A glutamate, flanked by an isoleucine and a valine, places a negative charge amid the hydrophobic side chains of a target loop. The target is a bacterial protein annotated as calmodulin, possibly a single domain of it, and the binder was an antibody Fv. All structures were modelled, and each effect on binding is a computational judgment of the predicted interface, not a measurement.

Target: MARFAFIDHMRKEFIFEITDQAKIDKARNILSGNEPHEVHVMGRIVKRPVSYNPGWSFHLDPATISFFAVAIEVCDASVSYVEDHLDEACGAFLPGCHWCPWSSKLTREVAEG

Starting Fv: VH: QVQLQQSGPELVRPGVSVKISCKGSGYDFDDHELHWVKQSHAKSLEWIGVFSPTIDLFNYNQKFKGRATMTVDKSSSTAYMELARLTSEDSAIYYCARPSTESRERRGLDYWGQGTSVTVSS VL: DIVLTQSPASLAVSLGQRATISCRASESVYGRYLNYINWFQQKPGQPPKLLISAASYRASGVPARFIGSGSGTDFSLNIHPVEEDDTAMYFCQQGKFAPRTFGGGTKLEIK

The two are predicted to dock like this:
């Protein structure tokens, strides 16, 4: 597994974990500039905090991380908007727990510890 | 050329269902969200819902949830919208629509089908 | 649901003059640095045609005389100079919140 951070257009940092090695490699290629197209982060939210993502009441399921190139309207929300509407999430808001913040931009790989 | 070709007019009695098709051509059907819109008269437009192919998800306007059913057949690049338990208030023109690549992040709807007229007569 | 209020309901404008159509949202449609208001033109027997996305971005092939502006809750479509071909219904639509919603429409006639 490996951990990464992104920021959104509100400049809120969000830390997530990836368990799939192919997706870890893709995240590193995005950070190095070797993958310039599928650069936005998506996955399914879990409505519980996790220690590696401080300050937020939810996290991304590490097994569901993917990257995408083209905006998806139905799952697009800022980190703060998800936090403020978390009780509505995985229903009418963020159906299927899908979250695909279009403004997400990877910033760094996070050291474990 | 991007084209959305819809099925022909429907004349039905109250209480039955209608299923409308929208066939996409000139693009990769799996790359673009597809929306459904109802126009019951010149000044009344209502959004029914959207199919998001990247996450294989249908999202509905709550007004239509339980009566409208969207499905897709990806092998034929065709979307369907079925509306159940029709009343005279469902008499309308129904459109499918999608964004262009350029307008997608701006949430524009550039390409529209020709419309399918549904008339519910008692 | 976000309510969009268009005004006026109908408008008659002399050829070559300015037409201004207003759209007011019940909540801000601003997000991700964009205002999610679309403008559509619709002629009888035709589907809506996208003129403007994100308040101010003209769609491909739309003449420069169509200008969208506004932010937050207050938006306008300006058409100057008005031409004969502009006789149509005009709708605003918000795209920030599901369900997407439309304004009640404005009928523009050239006198």
């Amino acid at each position: 597994m490996a951990r990464f951070a992104f920021i959104d257009h509100m400049r809120k940092e969000f830390i997530f974990e990836i368990t799939d090695q192919a997706k870890i490699d893709k995240a590193r290629n995005i950070l190095s500039g070797n993958e310039p197209h599928e650069v936005h982060v998506m996955g399914r939210i879990v409505k519980r905090p996790v220690s590696y993502n401080p300050g937020w009441s939810f996290h991304l399921d590490p097994a569901t991380i993917s990257f995408f190139a083209v905006a998806i309207e139905v799952c697009d929300a800022s980190v703060s908007y998800v936090e403020d509407h978390l009780d509505e999430a995985c229903g009418a808001f963020l159906p299927g727990c899908h979250w695909c913040p279009w403004s997400s931009k990877l910033t760094r790989e996070v050291a474990e510890g | 050329q991007v084209q959305l070709q819809q099925s022909g007019p429907e004349l039905v009695r109250p209480g039955v269902s209608v299923k409308i098709s929208c066939k996409g051509s000139g693009y990769d059907f799996d790359d673009h969200e597809l929306h459904w819109v109802k126009q019951s008269h010149a000044k009344s437009l209502e959004w029914i819902g959207v199919f998001s192919p990247t996450i294989d998800l249908f999202n509905y306007n709550q007004k239509f949830k339980g009566r409208a059913t969207m499905t897709v057949d990806k092998s034929s690049s065709t979307a369907y919208m079925e509306l159940a338990r029709l009343t005279s208030e469902d008499s309308a023109i129904y459109y499918c629509a999608r964004p262009s690549t350029e307008s997608r992040e701006r949430r524009g709807l550039d390409y529209w089908g020709q419309g399918t007229s549904v008339t519910v007569s008692s | 649901d976000i309510v969009l209020t268009q005004s006026p309901a109908s408008l008659a404008v002399s050829l070559g003059q300015r037409a201004t159509i207003s759209c007011r949202a019940s909540e801000s449609v601003y997000g991700r640095y964009l205002n999610y208001i679309n403008w559509f033109q619709q002629k009888p027997g035709q589907p809506p045609k996208l003129l403007i996305s994100a308040a101010s971005y003209r769609a491909s092939g739309v003449p420069a005389r169509f200008i969208g502006s506004g932010s937050g809750t207050d938006f306008s479509l300006n058409i100057h100079p008005v031409e004969e071909d502009d006789t149509a219904m005009y709708f605003c639509q918000q795209g920030k919140f599901a369900p997407r919603t439309f304004g009640g429409g404005t009928k523009l006639e050239i006198k």

Numbering is sequential along each chain, and residues not marked VH or VL belong to the target. That glutamate, E73, began in a salt bridge with VL R100, while VH CDR-H2 lay against I72, V74, C75, P95 and H98. Each candidate was built from the incumbent, the best design so far, and compared with it.

## Candidate 1: VH L57P

VH L57P replaced a CDR-H2 leucine that rested against V74 and P95. The predicted effect was strongly negative, and the starting design remained the incumbent. No reliable binding pose emerged. Proline shortens the side chain and restricts the backbone, either of which could have disrupted this hydrophobic contact.

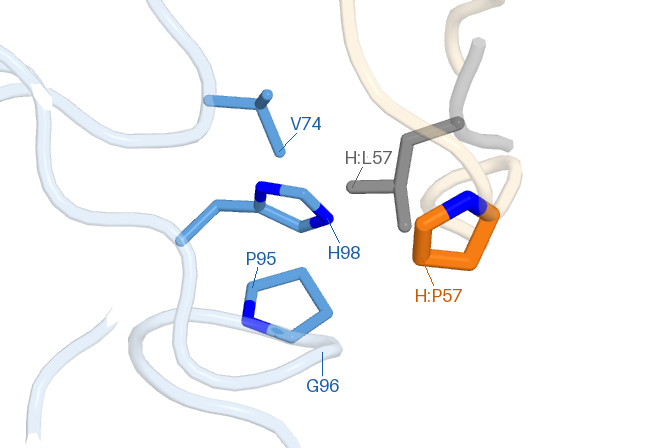
VH L57P overlaid on the earlier pose near V74, P95, G96 and H98, with the old side chain gray, the new one orange and target residues blue. Throughout, dashed lines are the polar contacts of just the one model drawn; the text follows the consensus of the predictions, so the two can differ.

## Candidate 2: VL G31D

VL G31, in CDR-L1, had no consistent contact with the target. Substituting aspartate had a positive predicted effect, and this candidate became the incumbent. The new side chain only grazed S78, while VH E33 gained a hydrogen bond to the V74 backbone. So little direct contact hardly explains the gain, though replacing a flexible glycine may have steadied the loop.

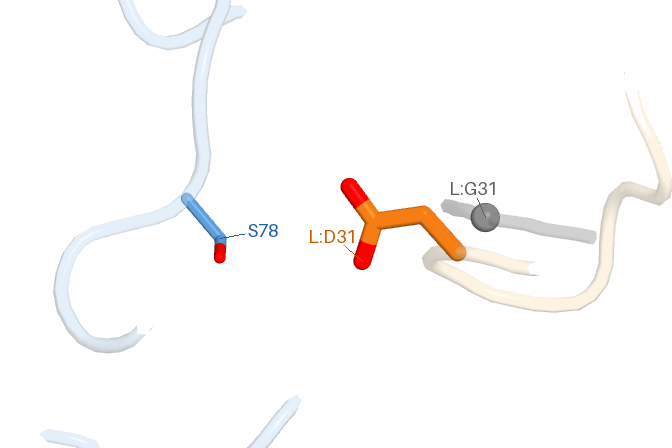
VL G31D beside target S78.

## Candidate 3: VL A98K

VL A98K lengthened a CDR-L3 residue that made no steady target contact. The predicted effect was neutral, so the substitution was set aside. The lysine lay against E73 and formed a salt bridge with it. VH N59 gained a hydrogen bond to the A92 backbone, but VH L57 lost V74, and these changes may have cancelled out.

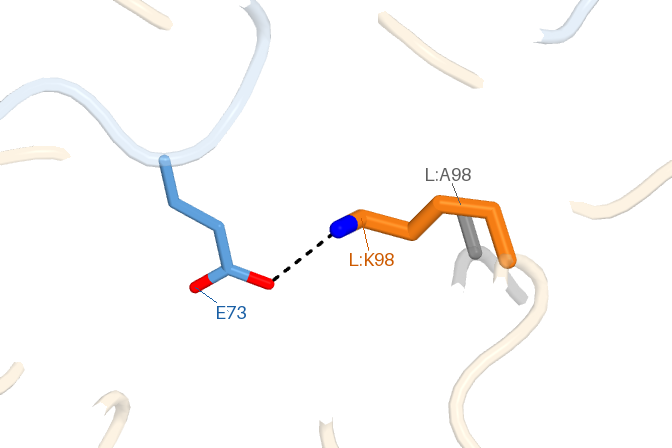
VL A98K beside target E73.

## Candidate 4: VH L57N

In the incumbent, VH L57 touched V74, P95 and H98. Asparagine in its place had a large negative predicted effect and was dropped. The complex could not be modelled with confidence. Asparagine is close to leucine in size but polar, so together with the proline result this suggested a need for a hydrophobic side chain of leucine's reach.

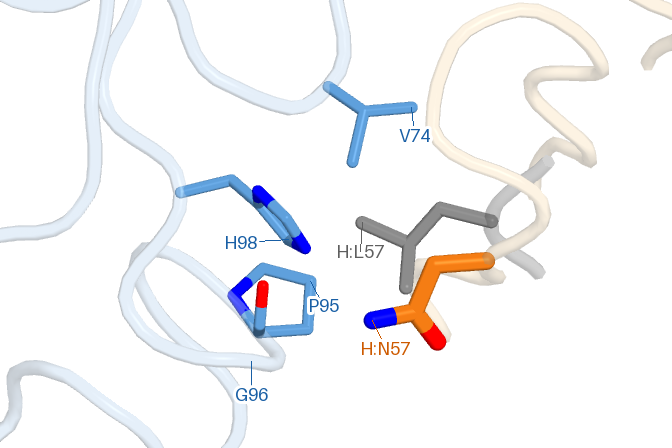
VH L57N near target V74, P95, G96 and H98.

## Candidate 5: VH E33L

VH E33L removed a CDR-H1 glutamate that lay against I72 and E73 and hydrogen-bonded to the backbone of E73 and V74, despite the like charge of E73 nearby. The predicted effect was sharply negative, and the incumbent stood. No dependable pose was found. Leucine cannot make those side-chain hydrogen bonds, which probably mattered more than any relief of repulsion.

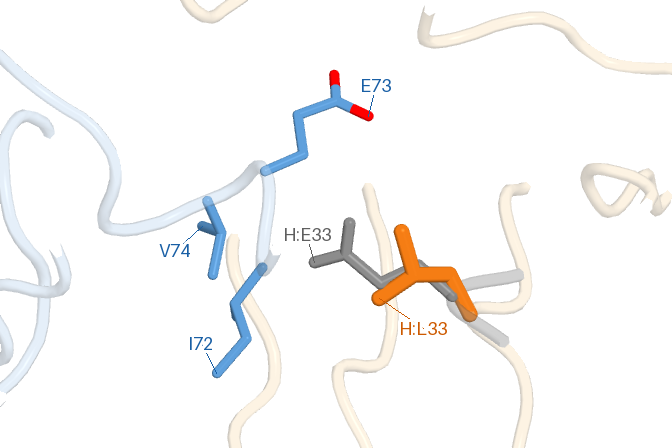
VH E33L near target I72, E73 and V74.

## Candidate 6: VH F58P and VH R104D

VH F58P changed a CDR-H2 residue with no lasting target contact, and VH R104D reversed the charge of a CDR-H3 residue resting on V70 and A71. Together they had a positive predicted effect and were carried forward.

VH D104 stayed against A71 and hydrogen-bonded to its backbone, while VH P58 brushed V74 and P95. Contacts lapsed between VH L57 and V74, VH N59 and P95, and VL F97 and Y81. Aspartate can accept a bond from a backbone amide, and proline may have stiffened CDR-H2, but neither substitution could be credited alone.

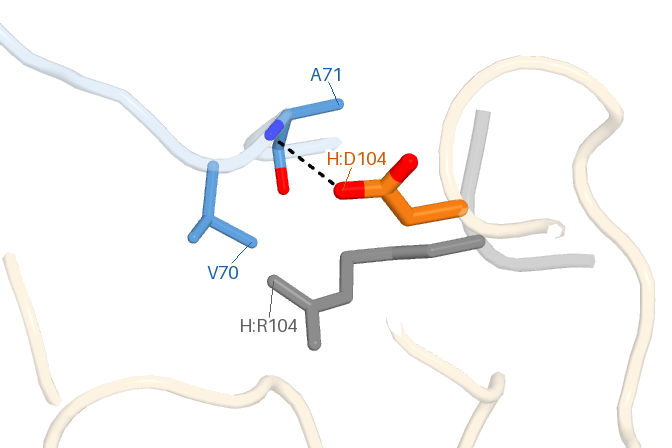
VH R104D beside target V70 and A71.

## Candidate 7: VH E33Y

VH E33Y put an aromatic ring in place of the glutamate that touched I72 and bonded to the E73 and V74 backbone. A large negative effect was predicted, leaving the incumbent unchanged. As with leucine, there was no trustworthy pose. Tyrosine can form hydrogen bonds, but its bulk and geometry probably could not reproduce those of the carboxylate.

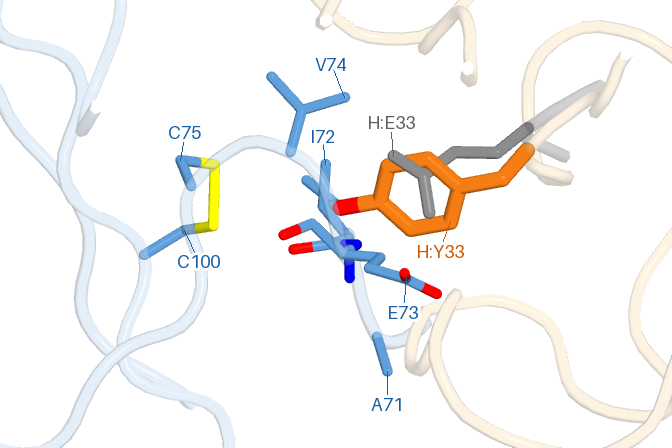
VH E33Y overlaid on the earlier pose near target A71, I72, E73, V74, C75 and C100.

## Candidate 8: VL A98K

VL A98, still without a steady contact, was changed to lysine in the background containing VH P58 and VH D104. The predicted effect was positive, making this the new incumbent.

The lysine lay against E73 and hydrogen-bonded to its backbone. VH N59 again bonded to the A92 backbone, and VH R107 lost its contact with E73. The contact between VH L57 and V74 was already gone, so the lysine may have cost less here. The same substitution can fare differently once its surroundings change.

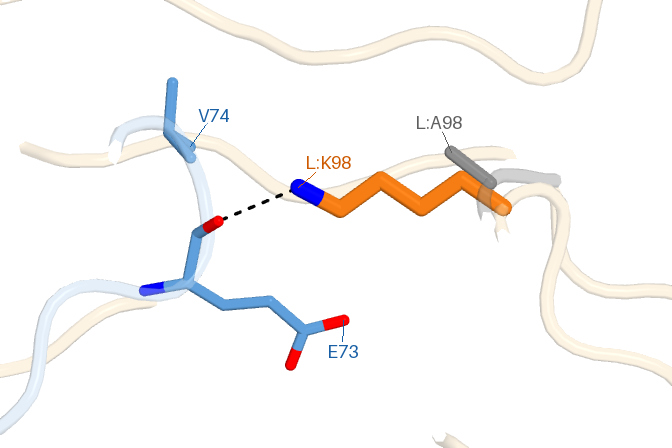
VL A98K near target E73 and V74.

## Candidate 9: VH P58L

VH P58 only skimmed V74 and P95. With leucine there, the predicted effect was negative, and proline was retained. Leucine touched the same residues just as lightly, but the surroundings shifted. VH I55 traded H98 for I72, VH L57 picked up H98, VH R107 bonded to the D76 backbone, and VH D104 lost its bond to A71. This suggested that proline acted through loop shape.

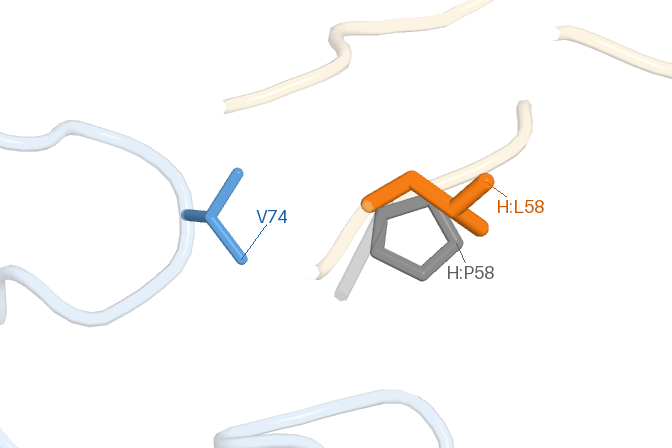
VH P58L beside target V74.

## Candidate 10: VH D31Q

VH D31Q removed a charge from a CDR-H1 residue that made glancing contact with V70. The predicted effect was negligible, and the incumbent held. Glutamine grazed V70 in the same way, consistent with a position at the rim of the interface.

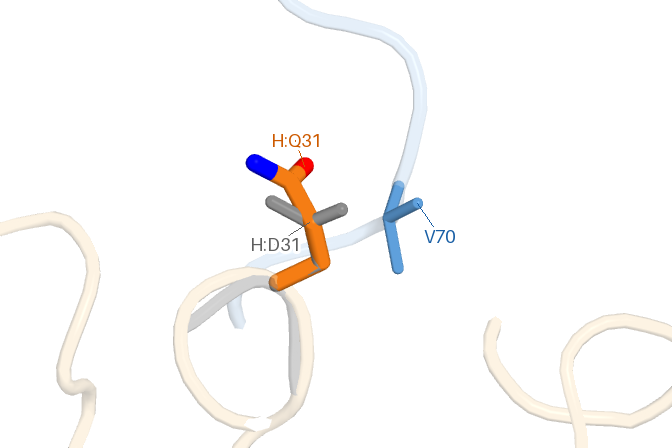
VH D31Q beside target V70.

## Candidate 11: VH D31Q and VH E102S

VH D31Q, at the edge of V70, was paired with VH E102S, at a CDR-H3 position with no steady target contact. The predicted effect was again neutral, and neither was kept. Both positions remained peripheral. VH D104 lost its contact and hydrogen bond with A71, suggesting that these were dispensable.

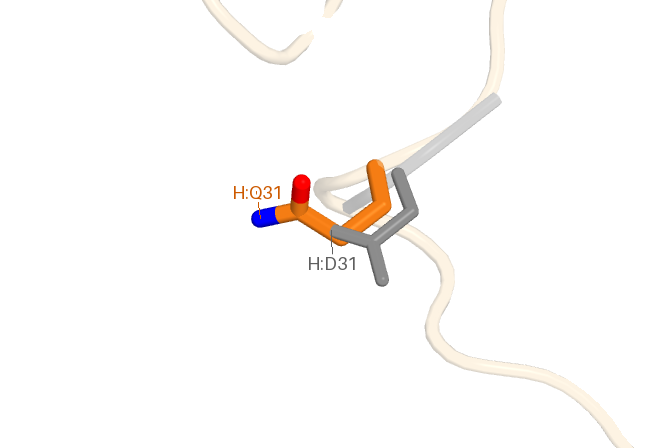
VH D31Q, with no target residue close enough to be drawn.

## Candidate 12: VH F51V

VH F51V shrank a CDR-H2 residue that only lightly touched V74. It had a negative predicted effect and was discarded. Valine kept that faint contact, so the contacts did not explain the loss. The phenylalanine ring may have supported the loop from within.

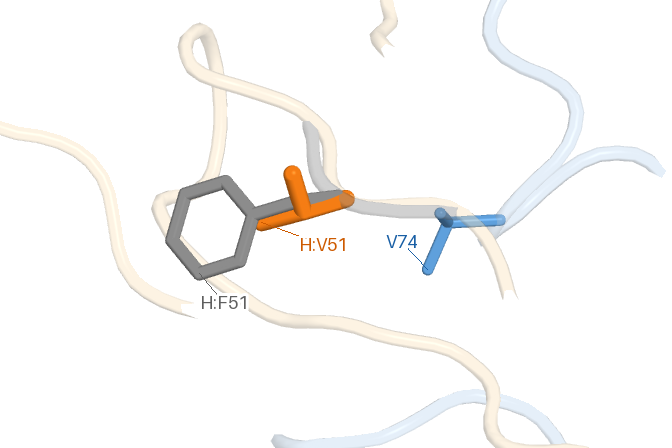
VH F51V beside target V74.

## Candidate 13: VH D31Y and VL D31N

VH D31Y enlarged the residue grazing V70, while VL D31N neutralized an aspartate that by now hydrogen-bonded to H9. The pair had no appreciable predicted effect and was not adopted. The tyrosine still only brushed V70, the asparagine kept just a faint contact with H9, and VH D104 lost its bond to A71. Neither hydrogen bond appeared essential, although the substitutions could have offset each other.

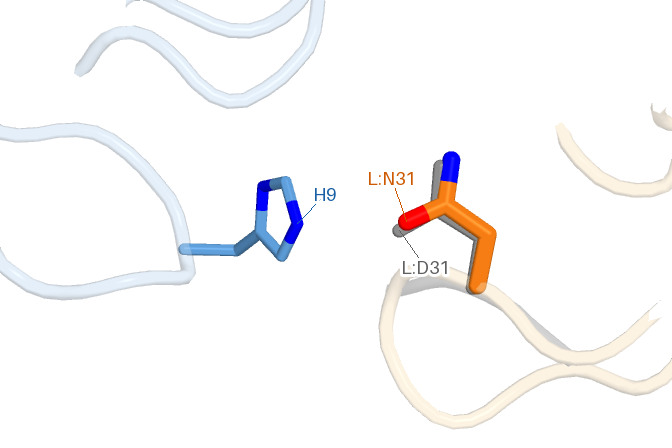
VL D31N beside target H9.

## Candidate 14: VH I55Q

VH I55, in CDR-H2, nestled against V74, C75 and H98. The predicted effect of glutamine was heavily negative, so isoleucine stayed. Glutamine left that patch for I72. VH T54 lost I72 and VH D104 lost A71, and although VH L57 gained H98 and VL K98 formed a salt bridge with E73, these did not compensate. A polar amide probably suited the largely nonpolar patch poorly.

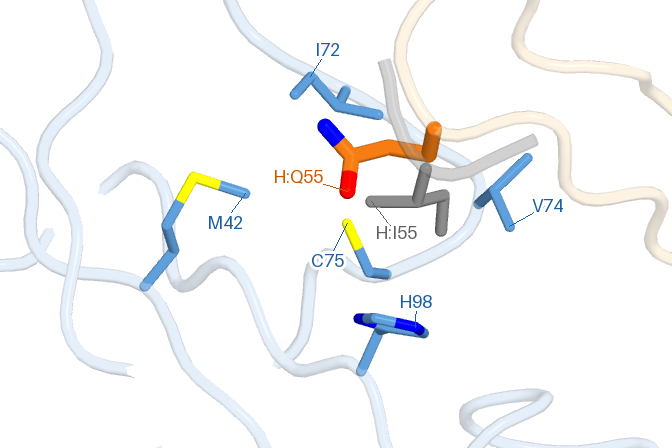
VH I55Q near target M42, I72, V74, C75 and H98.

## Candidate 15: VH T101G

VH T101G removed a CDR-H3 side chain with no consistent target contact. The predicted effect was neutral, and the incumbent was kept. Glycine came lightly against V70, and VH D104 again lost its bond to A71 at no evident cost.

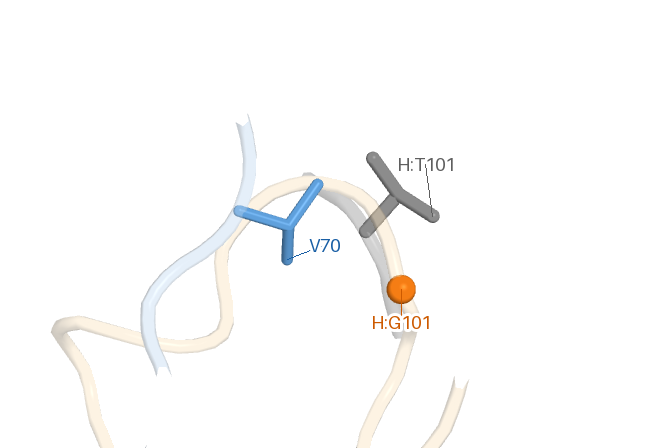
VH T101G beside target V70.

## The resulting design

Candidate 8 was the best overall, carrying VH F58P, VH R104D, VL G31D and VL A98K. Its interface was confidently modelled, and its predicted binding was far better than that of the starting Fv.

Final Fv: VH: QVQLQQSGPELVRPGVSVKISCKGSGYDFDDHELHWVKQSHAKSLEWIGVFSPTIDLPNYNQKFKGRATMTVDKSSSTAYMELARLTSEDSAIYYCARPSTESDERRGLDYWGQGTSVTVSS VL: DIVLTQSPASLAVSLGQRATISCRASESVYDRYLNYINWFQQKPGQPPKLLISAASYRASGVPARFIGSGSGTDFSLNIHPVEEDDTAMYFCQQGKFKPRTFGGGTKLEIK

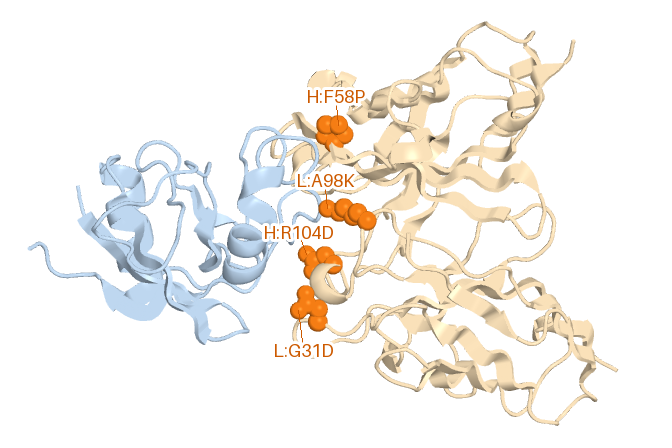
The whole final complex, with the target pale blue, the binder pale orange and side chains that differ from the start as orange spheres.

## What the predictions favor

The predictions favor glutamate at VH 33, bonded to the backbone of E73 and V74, and hydrophobic side chains at VH 55 and VH 57, covering V74, C75, P95 and H98. Behind these, they prefer phenylalanine to valine at VH 51 and proline to leucine at VH 58.

Basic residues suit the target's acidic ones. VL R100 paired with E73, and VH R107 and VL R32 with D76, though none was varied. Lysine at VL 98 helped only alongside VH P58 and VH D104, and aspartate was preferred to glycine at VL 31.

The changes to avoid are polar residues at VH 55 or VH 57, proline at VH 57, and trading VH E33 for leucine or tyrosine merely to remove a like charge. Substitutions at the rim positions VH 31, VH 101 and VH 102 offered no predicted gain.